# A minibinder for a CDC48 N-terminal subdomain protein

The target is a CDC48 N-terminal subdomain domain-containing protein from Mesangiospermae.

Target sequence: MANQAESFDSKGTKHDFNTVILERKKAPNRLIVDEAINGDNSVVTLHPETMEKLQLFRGDTILIKGKKRKDTIYIALADDTCDEAKIRMNKVVRSNLRVRLGDVVSVH

Starting binder sequence: MSEAEIRAILFDYYYEERKAMIQRDLRRLRELRAAGDYEESARTRREHFRKDAEYNAILDALQ

Predicted structure:
Amino acid sequence: MANQAESFDSKGTKHDFNTVILERKKAPNRLIVDEAINGDNSVVTLHPETMEKLQLFRGDTILIKGKKRKDTIYIALADDTCDEAKIRMNKVVRSNLRVRLGDVVSVH
Amino acid sequence: MSEAEIRAILFDYYYEERKAMIQRDLRRLRELRAAGDYEESARTRREHFRKDAEYNAILDALQ
């Protein structure tokens, strides 16, 4: 009788929206490649909130997995001008990972 | 053995060697950062990217 609040009333539609939201939250390490204006080939940039979700500090070394089984390591820096869903990397970094602007990479 | 088969074997060999190098250097760099050893961290990172560039050139040539 306690914790019952509408357990019988809501099925389907409301549950579907919550499921979509939870699925996006389950993959905070999947980020969309964005352009970087700095020339440092060893650095990628993330939003501070994304850094916190991934338990990263500025200057940490991270593994990024790209396309065609390409993965390599980079220094992660924080910049709040970067969108939370994006990771900034220059053309050299993108070439090494075999990705283009708008592709998705995973951070580990 | 065909040329394509030889190329695939070599690709897998260098891919696994590069993967092992990445895991070793990642672990080492994380240890050096935790120890505050800035000089060795910088040296290790420079050497890592030098080795990585060589591997990528080899793997690209084998694709």
């Amino acid at each position: 009788m306690a914790n019952q609040a509408e357990s019988f009333d809501s099925k389907g539609t409301k549950h579907d929206f919550n499921t979509v939201i939870l699925e996006r939250k389950k993959a905070p390490n999947r980020l969309i490649v964005d352009e970087a204006i700095n020339g440092d080939n060893s650095v990628v940039t993330l939003h501070p909130e994304t850094m916190e979700k991934l338990q990263l500090f500025r200057g940490d070394t991270i593994l990024i997995k790209g396309k065609k089984r390409k993965d390599t390591i980079y220094i992660a820096l924080a910049d709040d001008t970067c969108d939370e869903a994006k990771i900034r990397m220059n053309k050299v970094v993108r070439s090494n990972l075999r990705v283009r602007l708008g592709d998705v990479v995973s951070v580990h | 053995m065909s040329e394509a088969e030889i190329r695939a074997i070599l690709f897998d060999y260098y891919y696994e060697e590069r993967k092992a190098m990445i895991q070793r250097d990642l672990r080492r760099l994380r240890e050096l950062r935790a120890a505050g050893d800035y000089e060795e961290s910088a040296r290790t990172r420079r050497e890592h990217f030098r080795k990585d560039a060589e591997y990528n050139a080899i793997l690209d040539a084998l694709q």

All structures and outcomes described here are computed predictions rather than experimental measurements.

## The strand around target Asp71 and the periphery

Problem: Binder Arg18 forms a salt bridge and a backbone hydrogen bond with target Asp71, while binder Asp60 grazes target Lys70 and Arg98. Do R18E and D60L together undermine what the starting sequence does well?

Solution: Yes, they undermine predicted binding and are dropped. The variant has no reliable pose. Glu18 may repel target Asp71, but the two substitutions' effects cannot be separated.

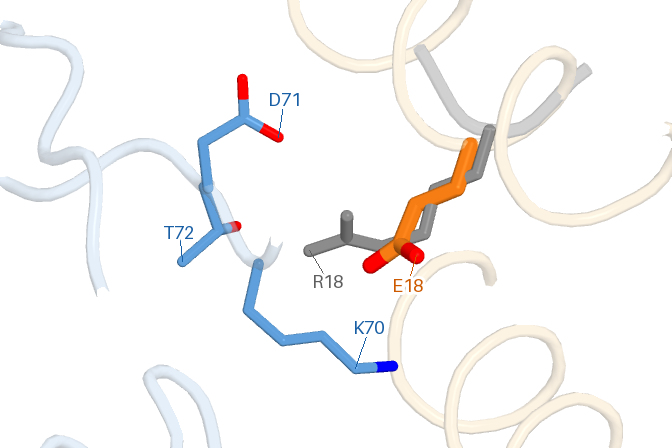
R18E laid onto the parent's pose near target Lys70, Asp71 and Thr72, with the old side chain gray, the new one orange and target residues blue. Here and below, any dashes link polar atoms that lie close in one sampled model; only those that persist from model to model count as bonds in the text.

Problem: Binder Ala35 makes no lasting target contact. Does A35E strengthen binding?

Solution: No, predicted binding stays about the same, and the parent sequence stands. Glu35 also finds no steady partner, which probably explains the result.

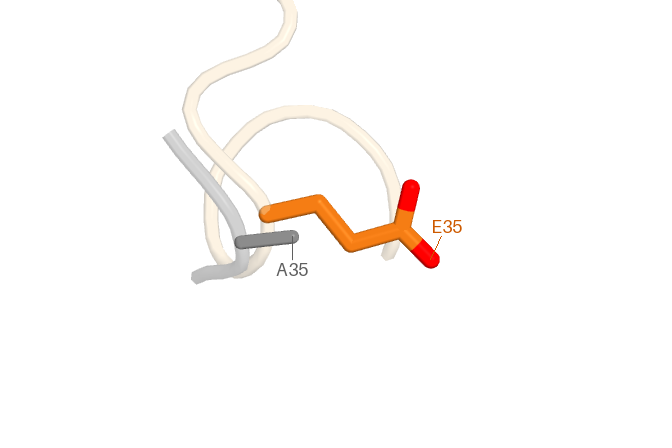
A35E, with no target residue near enough to draw.

Problem: Binder Asp60 only brushes target Lys70 and Arg98. State how D60E alters the interaction.

Solution: The modelled interaction is diminished, so Asp60 stays. The variant cannot be placed with confidence, and such faint contacts do not explain why a longer side chain of the same charge hurts.

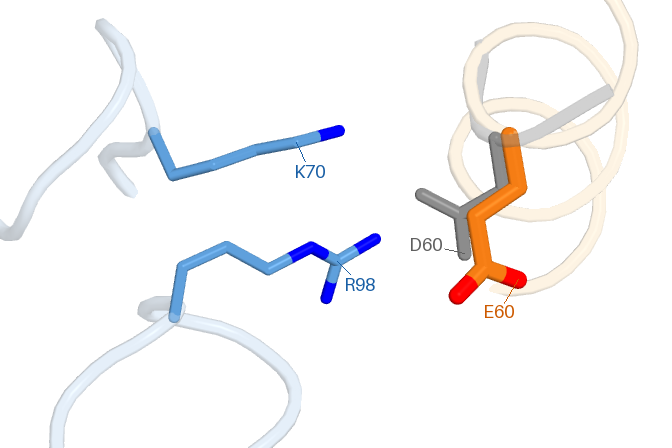
D60E laid onto the parent's pose near target Lys70 and Arg98.

Problem: Binder Lys19 has no steady partner on the target. Is K19E an improvement over the parent sequence?

Solution: Yes, it is a large predicted improvement and becomes the parent. Glu19 lies near the like-charged target Asp71, so its contacts here do not explain the gain.

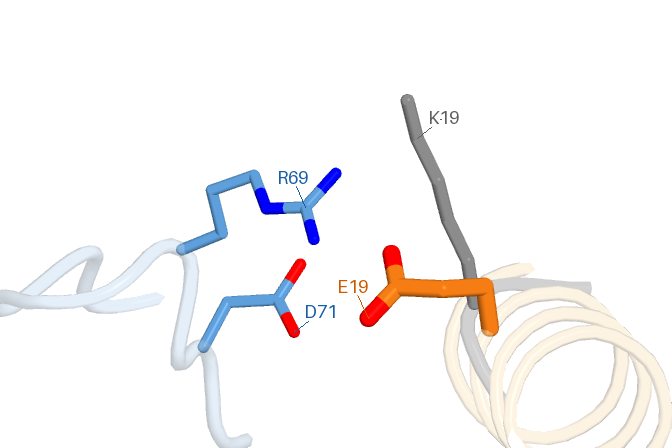
K19E beside target Arg69 and Asp71.

## The surface around target Thr61, Leu63 and Ile73

Problem: Binder Ala8 has no stable contact, and His48, on the second helix, rests against target Ile73. Do A8E and H48L undermine the parent's binding?

Solution: No, they are predicted to build on it, and both are kept. Leu48 rests on Ile73, while Glu8 has no steady partner. The pose shifts: binder Phe11 packs against target Arg69, Asp12 forms a salt bridge to it, and Tyr15 moves its hydrogen bond from that residue's backbone to target Asp71. Binder Leu29 leaves target Thr61, and binder Arg30 loses its hydrogen bond to target His108. Nonpolar leucine may suit isoleucine better than histidine does, though neither substitution is tested alone.

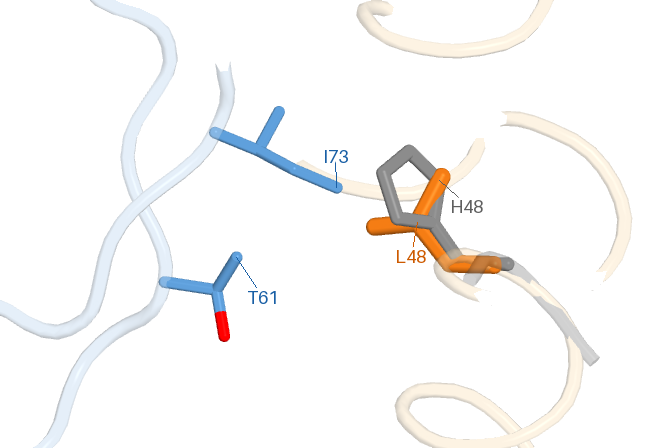
H48L near target Thr61 and Ile73, with the old binder laid onto the new pose.

Problem: Binder Glu19, still near target Asp71, now forms a salt bridge with target Lys65. Binder Arg45 skims target Gly59, Thr61 and Ile75. Do E19Q and R45K strengthen binding?

Solution: No, predicted binding gets much weaker, and both are discarded. No dependable pose emerges. Neutral glutamine cannot keep the salt bridge, a plausible cause that this variant does not isolate.

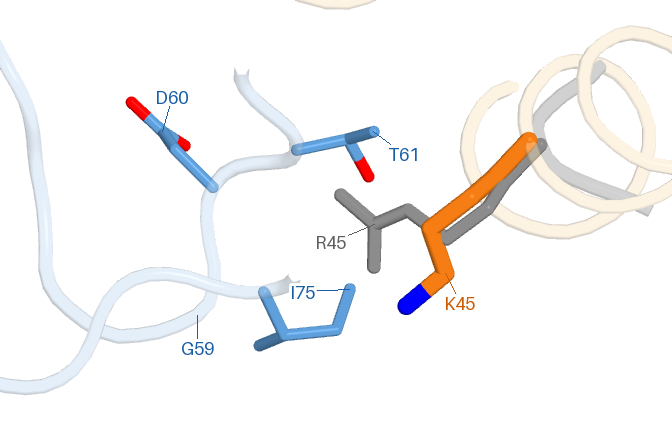
R45K laid onto the parent's pose near target Gly59, Asp60, Thr61 and Ile75.

Problem: Binder Leu26 lies against target Thr61 and Ile62. Binder Arg33 rests on target Phe57 and forms a salt bridge with target Asp60. State how L26S with R33K alters the interaction.

Solution: The computed interaction is greatly diminished, so the parent stands. Ser26 and Lys33 hydrogen-bond to the target backbone at Thr61 and Gly59 respectively, and binder Glu19 gains contact with target Leu63. These probably cannot replace the lost packing and salt bridge, though each substitution's share is unknown.

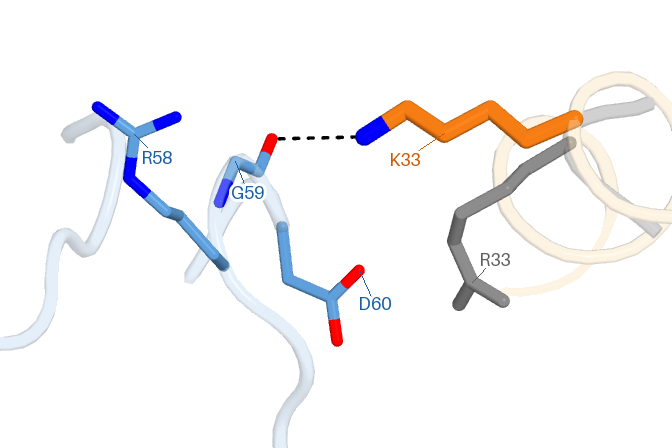
R33K near target Arg58, Gly59 and Asp60, with the old binder laid onto the new pose.

Problem: Binder Glu16 lacks a steady contact, and Gln23 just reaches target Leu63 and His108. Is the variant with E16R and Q23E an improvement?

Solution: No, it is predicted to be on par and is not kept. Neither new side chain holds a target contact, which may explain this. A salt bridge appears between binder Glu8 and target Arg69 without evident benefit.

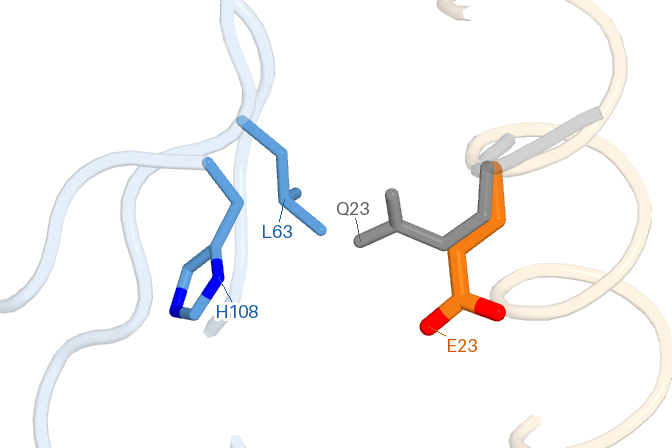
Q23E near target Leu63 and His108.

Problem: Binder Gln23 makes only glancing contact with target Leu63 and His108. Does Q23F undermine the parent's binding?

Solution: No, it improves predicted binding and is carried forward. Phe23 packs against both residues, and binder Arg30 regains its hydrogen bond to the His108 backbone. The broad ring probably covers a surface that polar glutamine and glutamate leave unused.

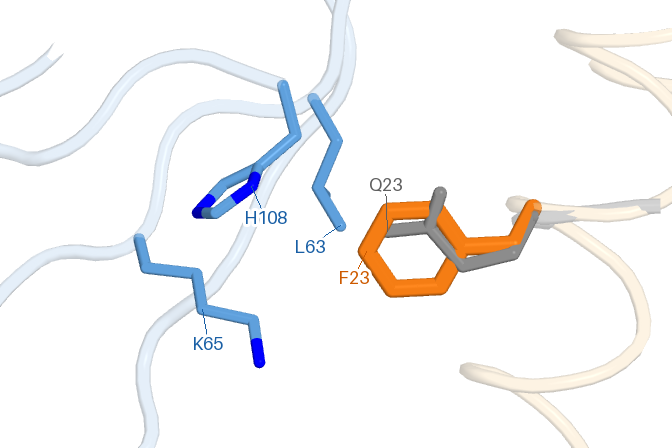
Q23F beside target Leu63, Lys65 and His108.

## The binder's second helix and nearby positions

Problem: Binder Ser41 has no persistent target contact. Does S41H strengthen binding?

Solution: No, modelled binding is about the same, so serine remains. His41 also fails to engage the target, suggesting that this position lies outside the interface.

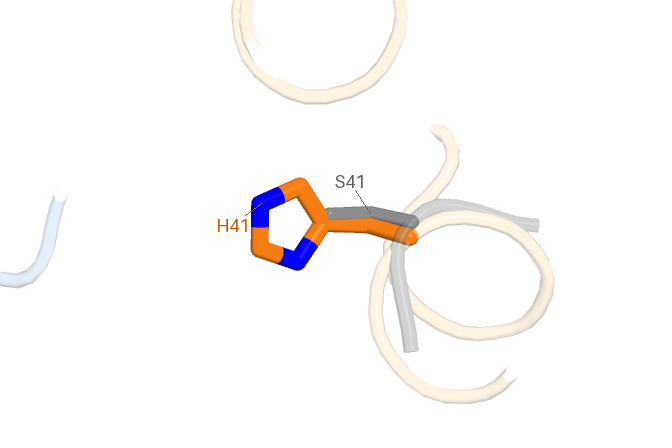
S41H, with no target residue close enough to show.

Problem: Binder Ile22 packs against target Leu63 and Ile73, and binder Asp52 also meets Ile73. State how I22T with D52F alters the interaction.

Solution: The predicted interaction is enhanced, and both enter the parent sequence. Thr22 touches only Leu63, while Phe52 spreads across target Leu63, Asp71, Thr72 and Ile73. Binder Arg18 gains a salt bridge with Asp71 and moves its hydrogen bond from that residue's backbone to target Arg69's. Replacing a charge with a ring on this partly nonpolar patch may help, but neither substitution can be credited alone.

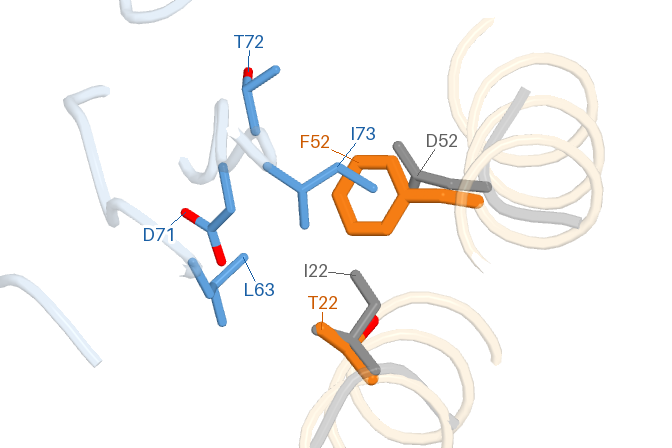
D52F and I22T beside target Leu63, Asp71, Thr72 and Ile73.

Problem: Binder Arg45 now hydrogen-bonds to target Thr61. Is R45K alone an improvement?

Solution: No, predicted binding is on par, and arginine stays. Lys45 grazes target Gly59, Thr61 and Ile75, and binder Arg18 loses its hydrogen bond to target Arg69. This tolerance points to E19Q as the likelier cause of the loss when the two were paired, although the parent has since changed.

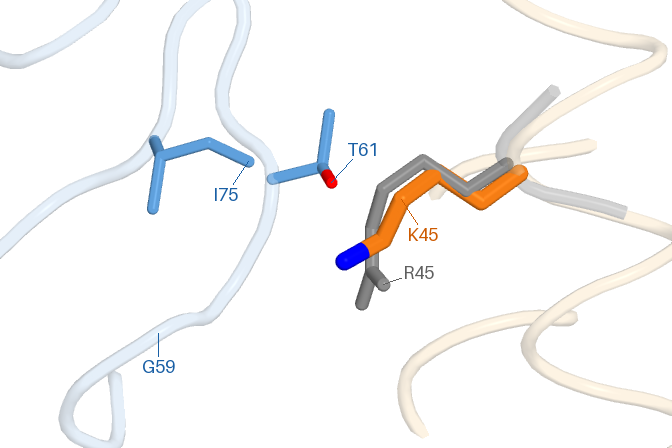
R45K near target Gly59, Thr61 and Ile75.

## The target's Arg69 loop and adjoining strand

Problem: Binder Tyr15 lies against target Arg69 and Asp71 and hydrogen-bonds to the latter. Does Y15Q undermine what the parent does well?

Solution: Yes, it undermines predicted binding and is rejected. Gln15 makes only a hydrogen bond to the Arg69 backbone, while binder Arg18 loses its own. Binder Phe52 parts from target Asp71, and binder Asp60 loses a salt bridge with target Lys70. Glutamine apparently cannot replace a ring that offers both packing and a hydroxyl.

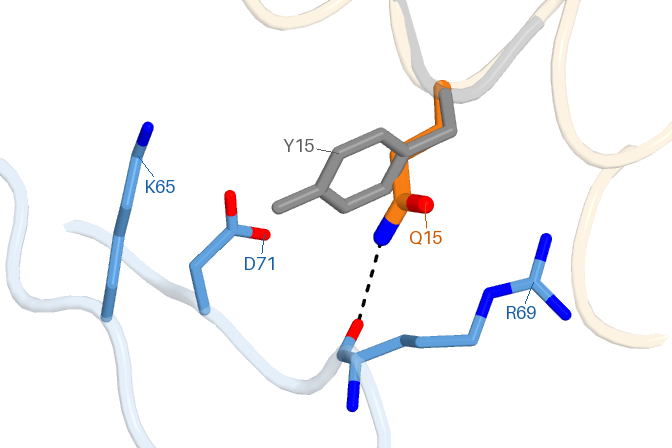
Y15Q near target Lys65, Arg69 and Asp71.

Problem: Binder Arg18 hydrogen-bonds to the backbone of target Arg69 and pairs its charge with target Asp71. Does R18Y strengthen binding?

Solution: No, predicted binding is far weaker, so arginine is retained. Tyr18 merely rests on Asp71. Binder Leu29 regains contact with target Thr61, but binder Gln63 loses a hydrogen bond to target Lys70. The site probably needs a positive charge, which also fits the variant containing R18E.

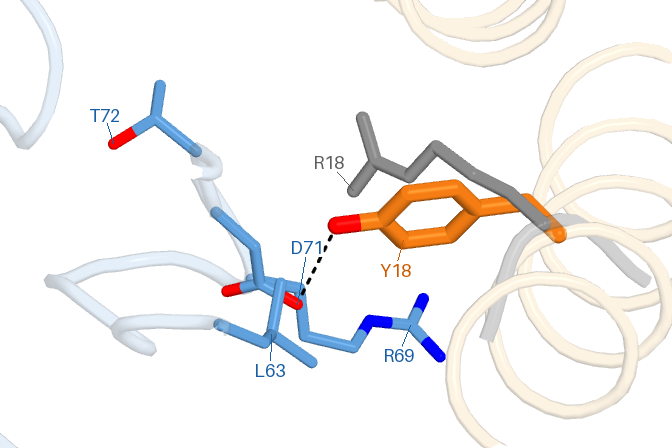
R18Y among target Leu63, Arg69, Asp71 and Thr72.

Problem: Binder Phe52 covers target Leu63, Asp71, Thr72 and Ile73. State how F52M alters the interaction.

Solution: Predicted binding is essentially unaltered, and phenylalanine stays. Met52 keeps the Thr72 and Ile73 contacts, and binder Arg18 adds a hydrogen bond to the Asp71 backbone. A sizeable nonpolar side chain seems sufficient, even without a ring.

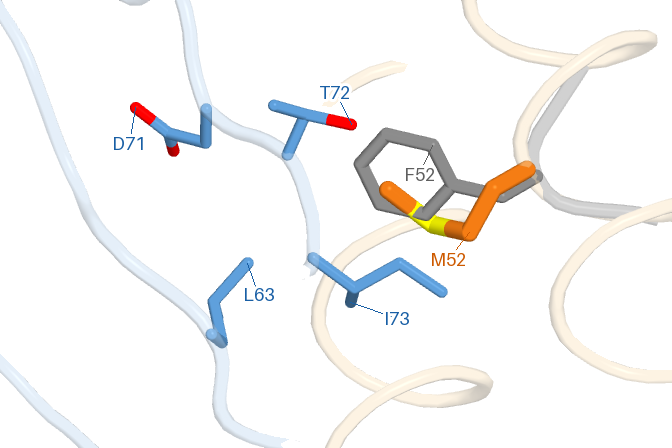
F52M beside target Leu63, Asp71, Thr72 and Ile73.

Problem: Binder Asp12 forms a salt bridge with target Arg69. Is D12E an improvement?

Solution: No, it is predicted to match the parent and is not adopted. Glu12 keeps the bridge, presumably because flexible arginine accommodates either length.

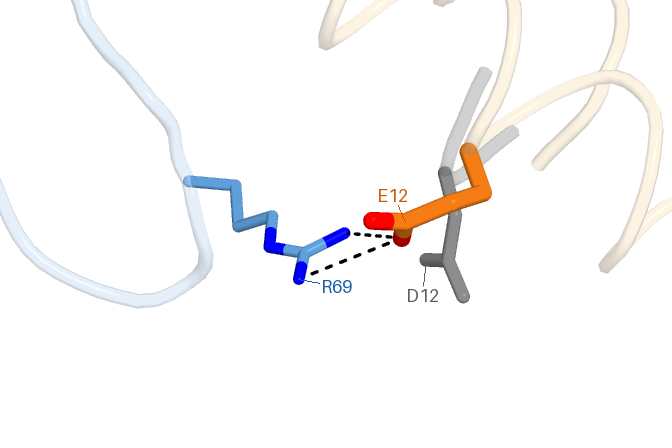
D12E beside target Arg69.

## The interface as a whole

The best design carries A8E, K19E, I22T, Q23F, H48L and D52F. Its interface is confidently modelled, and it is predicted to bind far better than the start.

Final binder sequence: MSEAEIREILFDYYYEEREAMTFRDLRRLRELRAAGDYEESARTRRELFRKFAEYNAILDALQ

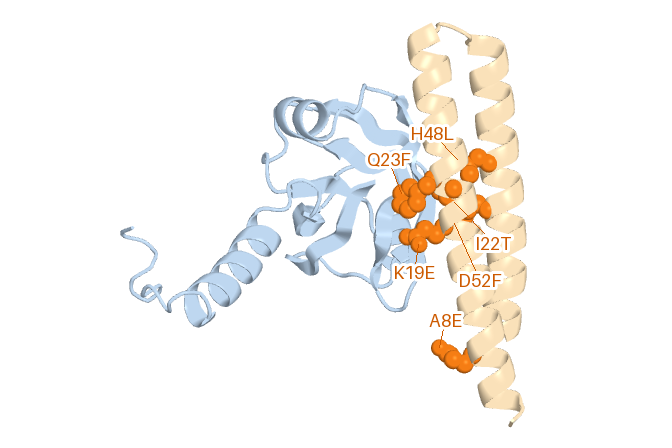
The final complex, with the target pale blue, the binder pale orange and side chains that differ from the start as orange spheres.

The predictions favor nonpolar cover over the target's strands. Binder Leu26 lies on target Thr61 to Leu63, binder Phe23 on target Leu63 and His108, and binder Leu48 and Phe49 on target Ile73. Phenylalanine or methionine at binder position 52 extends this patch.

Around it, they favor complementary charges: binder Arg18 with target Asp71, binder Glu19 with target Lys65, binder Arg33 with target Asp60, and either acidic residue at binder position 12 with target Arg69. Binder Tyr15 adds packing and a hydrogen bond. Support for positions 26, 33 and 48 comes from paired substitutions, and Phe49 is untested.

The predictions argue against removing the binder's charge at 18 or 19, replacing Tyr15 with glutamine, lengthening its Asp60, or combining L26S with R33K. The substitutions tried at positions 16, 35 and 41, which lack steady contacts, bring no predicted gain.